Mutating a minibinder against a bacterial FAS1 domain-containing protein

The target was a bacterial FAS1 domain-containing protein: MKNWTSPMSLLLLLFFAFSNAQEPQNEQSSTSLIHFGNSILSNTENTTSHSVLLAALRASDLDCLLDYDAQFTVFAPSNAAFNKLSDVTKKLLLNPDNKEKLKAIMSYHIIAGKLSASNILRAMCRGNGEASFTTILGEKITATMNGIDIVLTDNKGNKAKIVTADSEQSNGFIHEIDSVFFPVNLF

The starting minibinder was: SEEFPKELASKLLKKLAKLLKKAGASDKEKKKKLKRITQFVKAILKEDMDPEDKEELLEKYKKEIDELD

Here is the predicted structure of the unmutated complex.
């Protein structure tokens, strides 16, 4: 059986391990002080329900951005959220010729800065039940309440619910969502 | 006042914990909903926002929690 443990895959894992060990902090330093323990990228690498997201981030060259020290907020679709996409859409996203479209879609899930669930709730209170946030793509997503849930709506009218909020990482927040956002002028 | 939203959030978290313990295995969707409410009540409690905004949000969640009781 051919396997995913090819020499190339092992070299990538060793590279990441050596890069982290290259940090010249004291080796037993507390991660809560100055240590960048789990970045958004590292958390995604260690979360099996986000394996499709990780592959999409790597294929679109956004993985390096999310390992950087700047603060980000990621609305992270689960594997189940990606599985809800039509087979046509999945094939389009897996096609290497569509790399720039994949990058736009993934960028539409990323906000510069820290945006906690309570920040979103507060913004909705101030906005008469609605708040908009600009992603790093430059397009907005809109937050509203549906019962107990924060529902995010993309510019095409697709809705995604936050199912696990406020996963705090060294460089921001991850909010798990149950659907994938799409920018307006992509297809 | 700042004390009232903190007291309300604490009462809601205690009620949520009790409801989560009572939820059986067959109530997976109810458990998921209770866990999401718990996340949001905790987030509101931690946020630096006006106590009036906290109270408004917490009252919305109290209404939803009471319907699940």
């Amino acid at each position: 059986m051919k396997n995913w443990t090819s020499p190339m895959s092992l070299l990538l894992l060793l590279f990441f391990a050596f890069s982290n060990a290259q940090e010249p902090q004291n080796e037993q330093s507390s991660t809560s002080l100055i240590h960048f323990g789990n970045s958004i990228l590292s958390n995604t690498e260690n979360t099996t329900s986000h394996s499709v997201l990780l592959a999409a981030l790597r294929a679109s060259d956004l993985d390096c951005l999310l390992d950087y020290d700047a603060q980000f907020t990621v609305f992270a679709p689960s594997n189940a959220a990606f599985n809800k996409l039509s087979d046509v859409t999945k094939k389009l996203l897996l096609n290497p010729d569509n790399k720039e479209k994949l990058k736009a879609i993934m960028s539409y899930h990323i906000i510069a800065g820290k945006l906690s669930a309570s920040n979103i709730l507060r913004a909705m209170c101030r906005g008469n039940g609605e708040a908009s946030f600009t992603t790093i793509l430059g397009e907005k997503i809109t937050a509203t309440m549906n019962g107990i849930d924060i529902v995010l709506t993309d510019n095409k009218g697709n809705k995604a619910k936050i199912v696990t909020a406020d996963s705090e990482q060294s460089n921001g927040f991850i909010h798990e969502i149950d659907s994938v956002f799409f920018p307006v002028n992509l297809f | 006042s700042e004390e009232f939203p903190k007291e309300l959030a604490s009462k809601l978290l205690k009620k949520l914990a009790k409801l989560l313990k009572k939820a059986g295995a067959s109530d997976k969707e109810k458990k998921k909903k209770l866990k999401r409410i718990t996340q949001f009540v905790k987030a509101i409690l931690k946020e630096d926002m006006d106590p009036e905004d906290k109270e408004e949000l917490l009252e919305k969640y109290k209404k939803e929690i009471d319907e699940l009781d």

All structures and binding outcomes here were computer predictions, not measurements.

The first step was E47Q, and with it in place, predicted binding was weaker than for the starting design. Binder E47 had hydrogen-bonded to target S118 and N119 and formed a salt bridge with target R122. Losing the charge may have mattered, but the mutant could not be placed reliably, so the cause stayed uncertain. The starting sequence remained the working design.

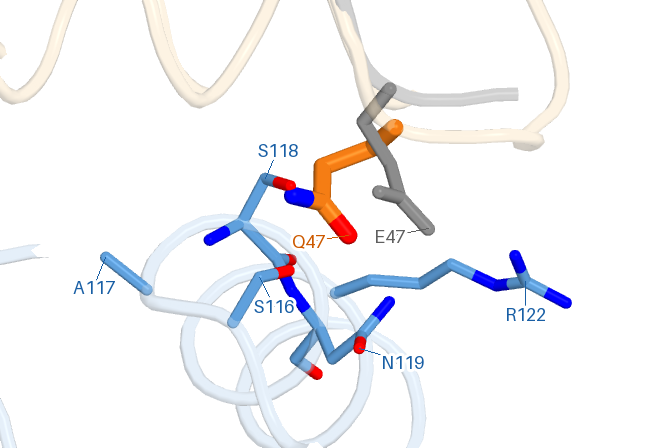
E47Q overlaid on the earlier pose, with the old side chain gray, the new one orange, and target residues including S118, N119 and R122 blue. These views use one predicted model apiece and draw its polar contacts as dashes; the discussion ignores those that don't recur across predictions.

The next step was K32D, and this form was predicted to perform far better than the working design. Neither side chain at this helix 2 position made a lasting target contact. Elsewhere, binder Q39 gained a hydrogen bond to the backbone of target V163, while binder Y61 lost its packing on target M145. The charge reversal presumably acted indirectly, and K32D was carried forward.

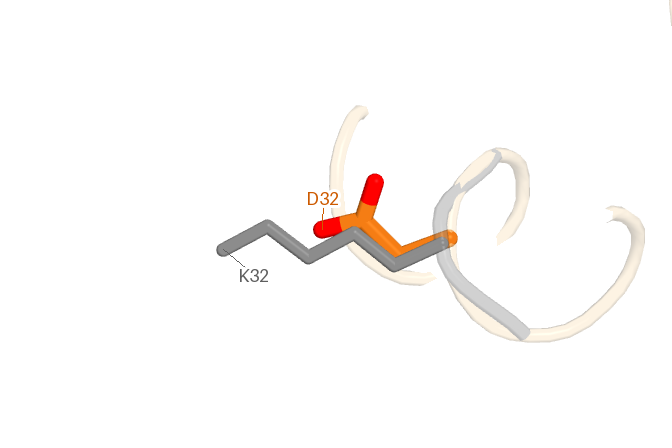
K32D, with no target residue near enough to draw.

With F40Y, also in helix 2, the modelled complex was likely looser than with the working design. Both rings packed against target A117, L121 and I150, but binder Q39 lost its bond to target V163. The added hydroxyl may have been of little use in such a hydrophobic patch. F40 stayed.

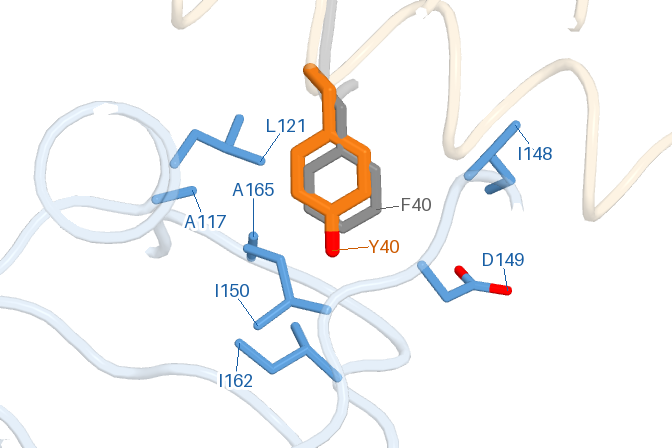
F40Y beside target A117, L121 and I150.

With F40Y and I44V together, predicted binding was far weaker. The tyrosine traded target L121 for I148 and hydrogen-bonded to the backbone of target I162, while the shorter valine only grazed L121, where binder I44 had packed. Binder R36, Q39 and E56 each lost a contact too. Poorer coverage of L121 was a plausible cause, though I44V was never tried alone. Both mutations were dropped.

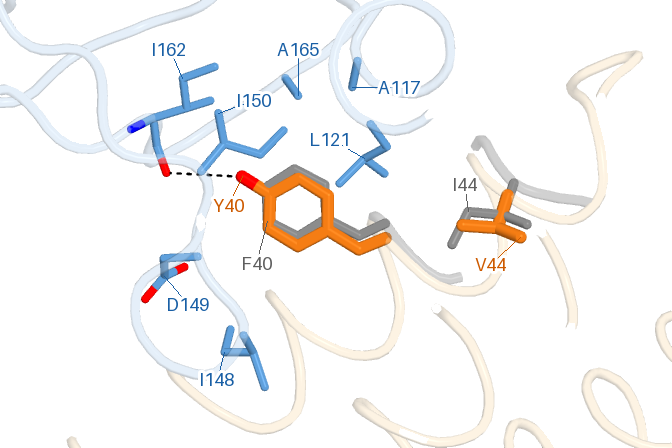
F40Y and I44V with target A117, L121, I148 and I162.

The form carrying R36Y and Y61K was predicted to perform far worse than the working design and was discarded. Binder R36, in helix 2, had formed a salt bridge with target D149 and lain against I148 and V163. Binder Y61, in helix 3, had packed against target I148 and hydrogen-bonded to its backbone. The mutant had no trustworthy binding geometry, and the blame could not be divided.

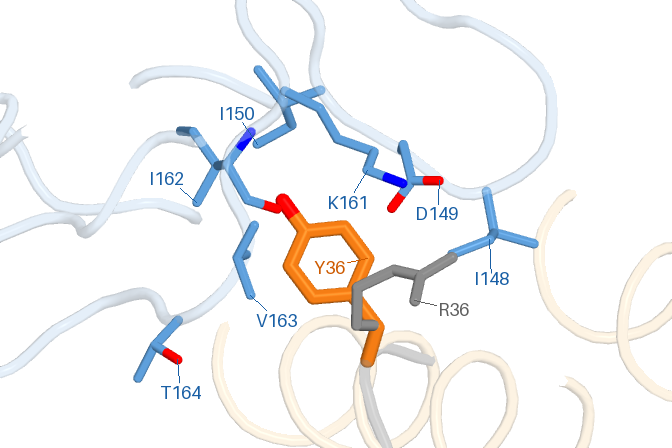
R36Y overlaid on the earlier pose, near target I148, D149 and K161.

The modelled complex bearing A43K was likely much looser, so the alanine stayed. Binder A43, in helix 2, had sat just within reach of target A117, S118 and D166. A long, charged lysine may not have fitted there, although no dependable placement emerged to confirm a clash.

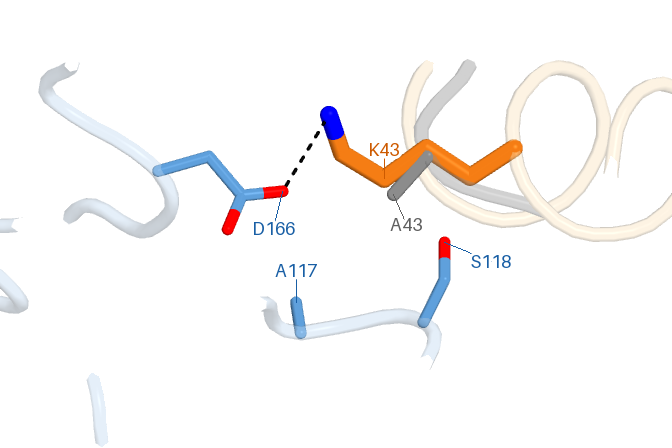
A43K with target A117, S118 and D166.

With Q39L in place, predicted binding was far weaker than for the working design. Binder Q39 had hydrogen-bonded to the backbone of target V163 and A165 and rested against T164. Leucine, whose side chain cannot hydrogen-bond, merely packed against A165, and binder E56 lost contact with target C125. That stretch of target backbone seemed to need a polar partner, and Q39 was kept.

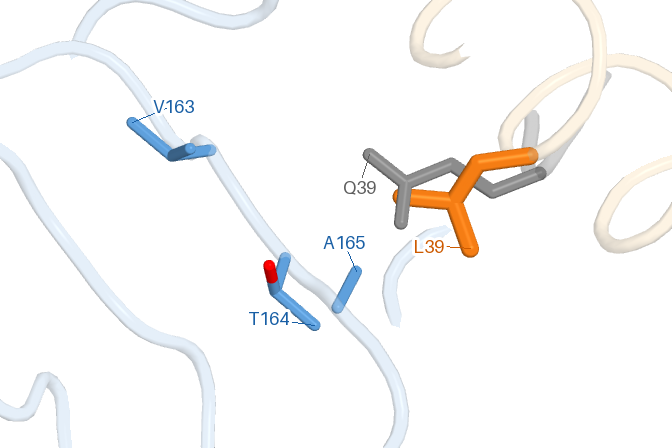
Q39L with target V163, T164 and A165.

The R36M form was predicted to perform far worse and was rejected. Methionine preserved much of arginine's long aliphatic stem but had no charge to pair with target D149. That pointed to the salt bridge as important, with the caveat that the mutant's position on the target was unresolved.

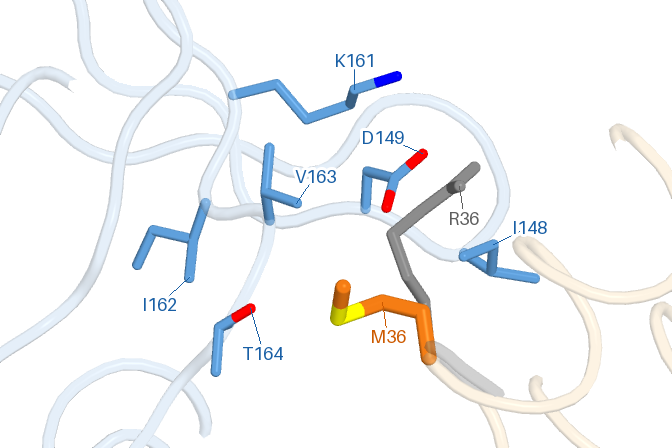
R36M overlaid on the earlier pose, near target I148, D149 and V163.

The next step combined R36Y with L57W, and the computed complex was likely far looser. The partner for target D149 was gone again, and a bulky tryptophan replaced the helix 3 leucine that had nestled against target L121 and C125. With no credible docked structure and no test of L57W alone, the tryptophan's share was unknown. Neither mutation was kept.

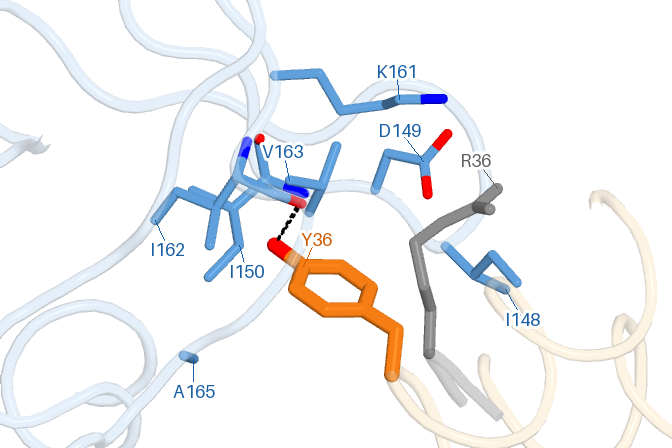
R36Y with target I148, D149, K161 and V163.

With E47G and E56K in place, predicted binding was far stronger than for the working design. In the binder's loop, glycine gave up the hydrogen bonds to target S118 and N119 and only brushed S118. In helix 3, K56 packed against target C125 as the glutamate had. Binder F40 gained contact with target I162, and binder Y61 regained target M145.

A more flexible loop may have let the helices settle, or the shift in charge may have helped, but neither mutation was isolated. E47's hydrogen bonds were evidently dispensable here, so they did not readily explain the E47Q result. Both mutations joined K32D in the working design.

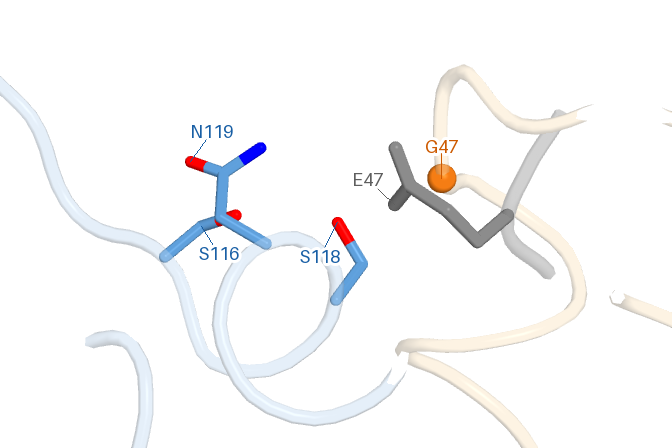
E47G with target S116, S118 and N119.

F40Y was then tried on this background, where it was predicted to perform on a par with the working design. The ring stayed against target A117 and I150 and swapped I162 for L121, while binder Y61 lost target M145. Tyrosine's cost apparently depended on its surroundings, but it brought no gain and was not adopted.

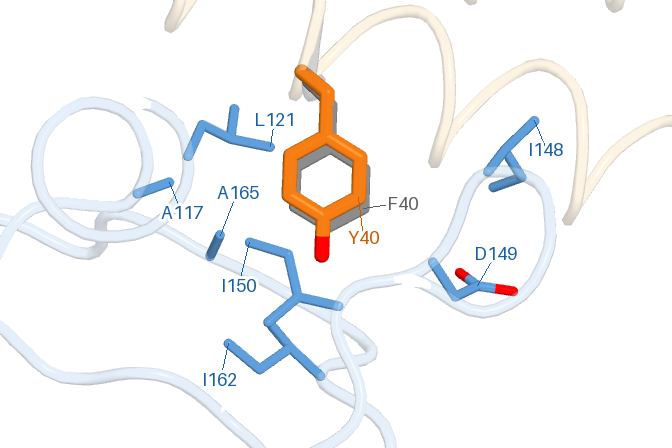
F40Y among target A117, L121, I150 and I162.

The modelled complex bearing Q39K was likely looser, and the glutamine stayed. Lysine kept the hydrogen bond to the backbone of target A165 but not the one to V163, and binder F40 slipped off target I162. As with leucine, this suggested that glutamine's amide, able both to donate and to accept hydrogen bonds, suited that backbone better.

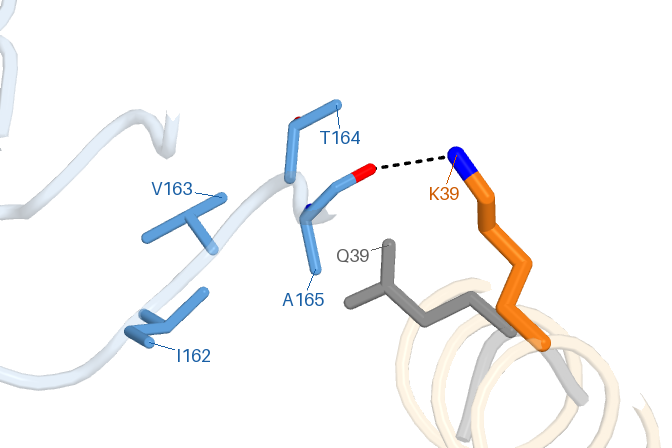
Q39K with target V163, T164 and A165.

With D53E in helix 3, predicted binding was about the same as for the working design. Both acids packed against target C125 and R126 and formed a salt bridge with R126, although binder K56 lost its contact with C125. The charge pair seemed to tolerate the extra length. D53 was retained.

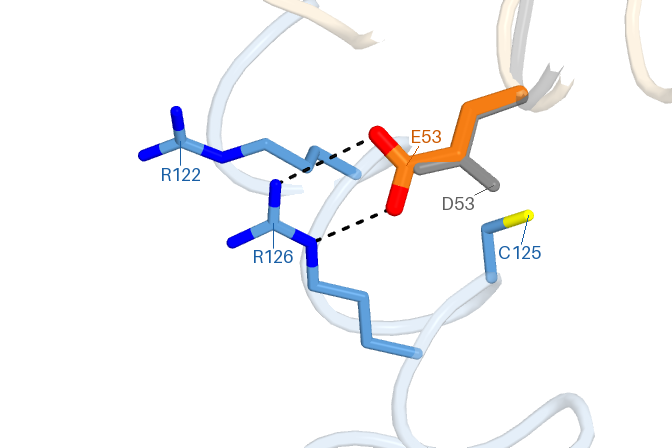
D53E near target R122, C125 and R126, with the old binder overlaid on the new pose.

The form with Y61Q and E64L was predicted to perform far worse and was set aside. Glutamine lost the tyrosine's packing and backbone hydrogen bond at target I148 and scarcely reached target M145, whereas L64 lay against target G147 and I148 as the glutamate had. Binder R36 gained packing on target D149, and binder D53 lost target C125. The missing ring looked the likelier culprit, but no single mutant tested that.

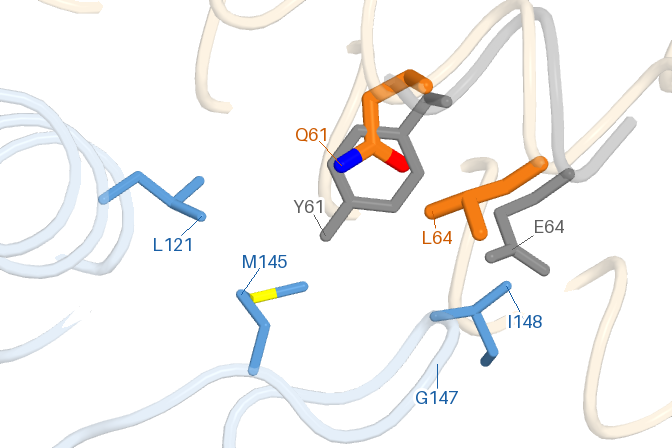
Y61Q and E64L with target M145, G147 and I148.

With F40Y and D53E combined, the computed complex was likely no different from that of the working design. Binder Y40 still met target A117 and I150, and binder E53 kept the salt bridge to target R126. Several packing contacts, including those to target M145 and G147, disappeared without evident cost. Two neutral mutations stayed neutral together, and neither was kept.

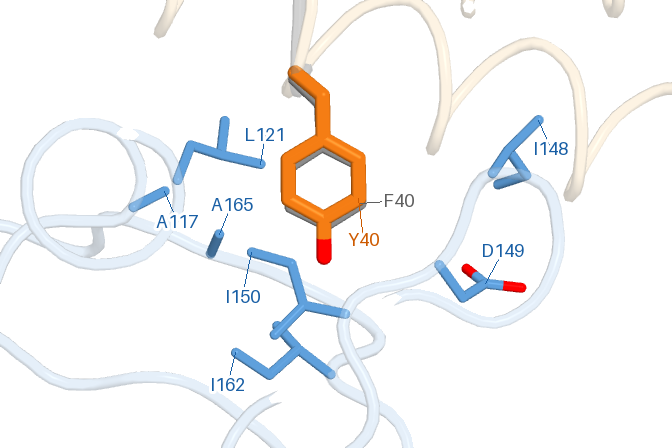
F40Y with target A117, I150 and I162.

With R36S and F40A in place, predicted binding was far weaker. These small side chains removed both the charge facing target D149 and the ring covering target A117, I150 and I162, and no convincing bound arrangement was found. Either loss could have been responsible, and the pair was dropped.

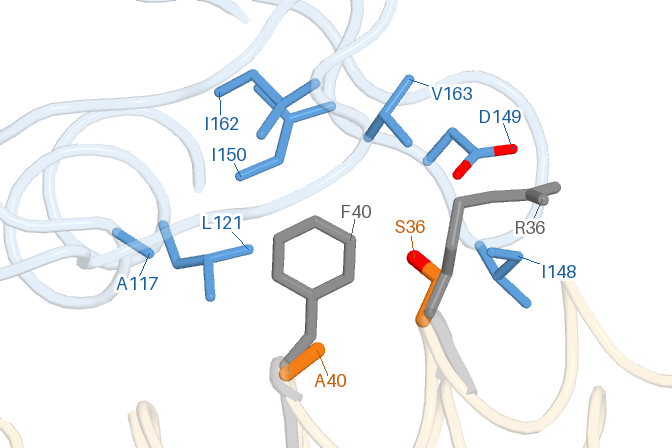
R36S and F40A overlaid on the earlier pose, near target A117, D149, I150 and I162.

The D66A form was predicted to perform about as well as the working design. This position late in helix 3 had no consistent target contact with either side chain, which fitted the neutral result. D66 stayed.

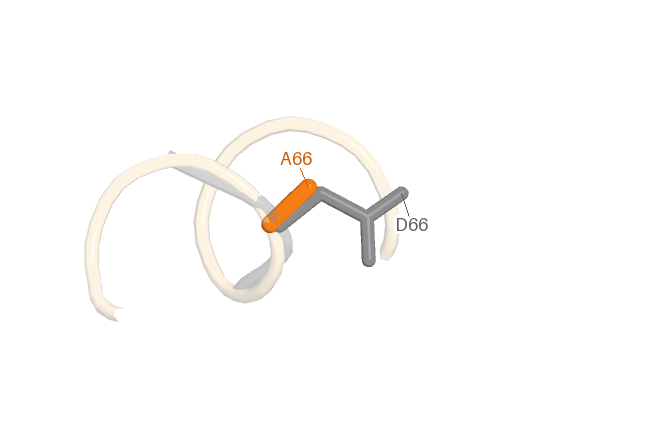
D66A, with no target residue close enough to show.

The modelled complex bearing E7K was likely no tighter or looser. Neither residue at this helix 1 position engaged the target steadily, so reversing a charge outside the interface did not always matter. The mutation was not adopted.

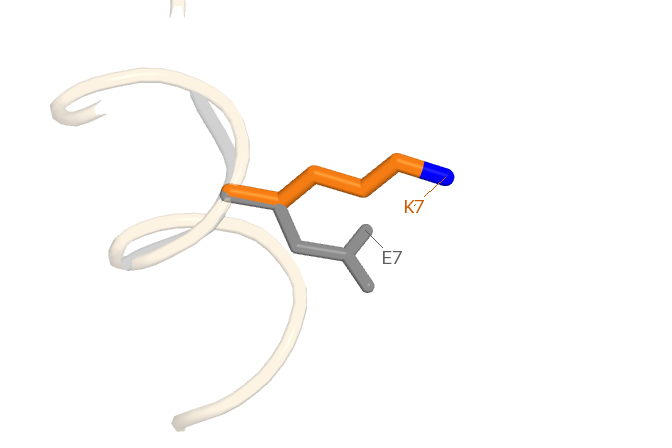
E7K, with no target residue within drawing range.

The best design overall carried K32D, E47G and E56K and was predicted to bind far better than the start, with a confidently modelled interface: SEEFPKELASKLLKKLAKLLKKAGASDKEKKDKLKRITQFVKAILKGDMDPEDKEKLLEKYKKEIDELD

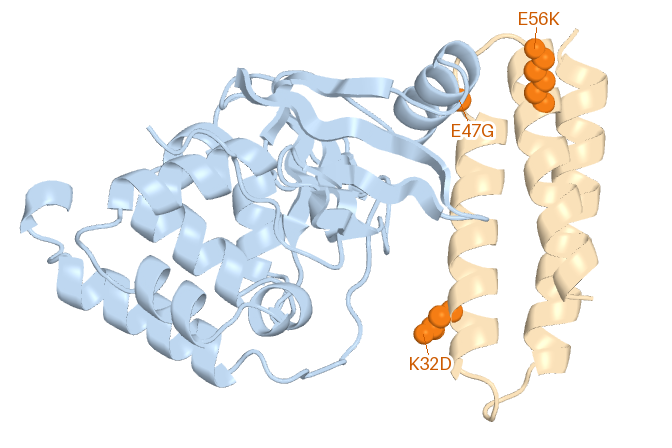
The whole final complex, with the target pale blue, the binder pale orange, and K32D, E47G and E56K as orange spheres.

For this target, the predictions favored an interface carried by binder helices 2 and 3. Its hydrophobic part needed an aromatic ring at 40, preferably phenylalanine, against target A117, I150 and I162, supported by binder I44 and L57 on target L121 and binder I37 and Y61 on target I148. Around that, they favored arginine at 36 for target D149, glutamine at 39 for the backbone of target V163 and A165, and a small residue at 43. Either acid served at 53, joining binder D50 opposite target R126.

They also favored aspartate at 32 and the pairing of glycine at 47 with lysine at 56, although none of these added a direct contact of its own. The changes to avoid were replacing R36 or Q39, putting lysine at 43 or glutamine at 47, and, on the evidence of paired mutations only, shortening I44 or removing the ring at 40 or 61.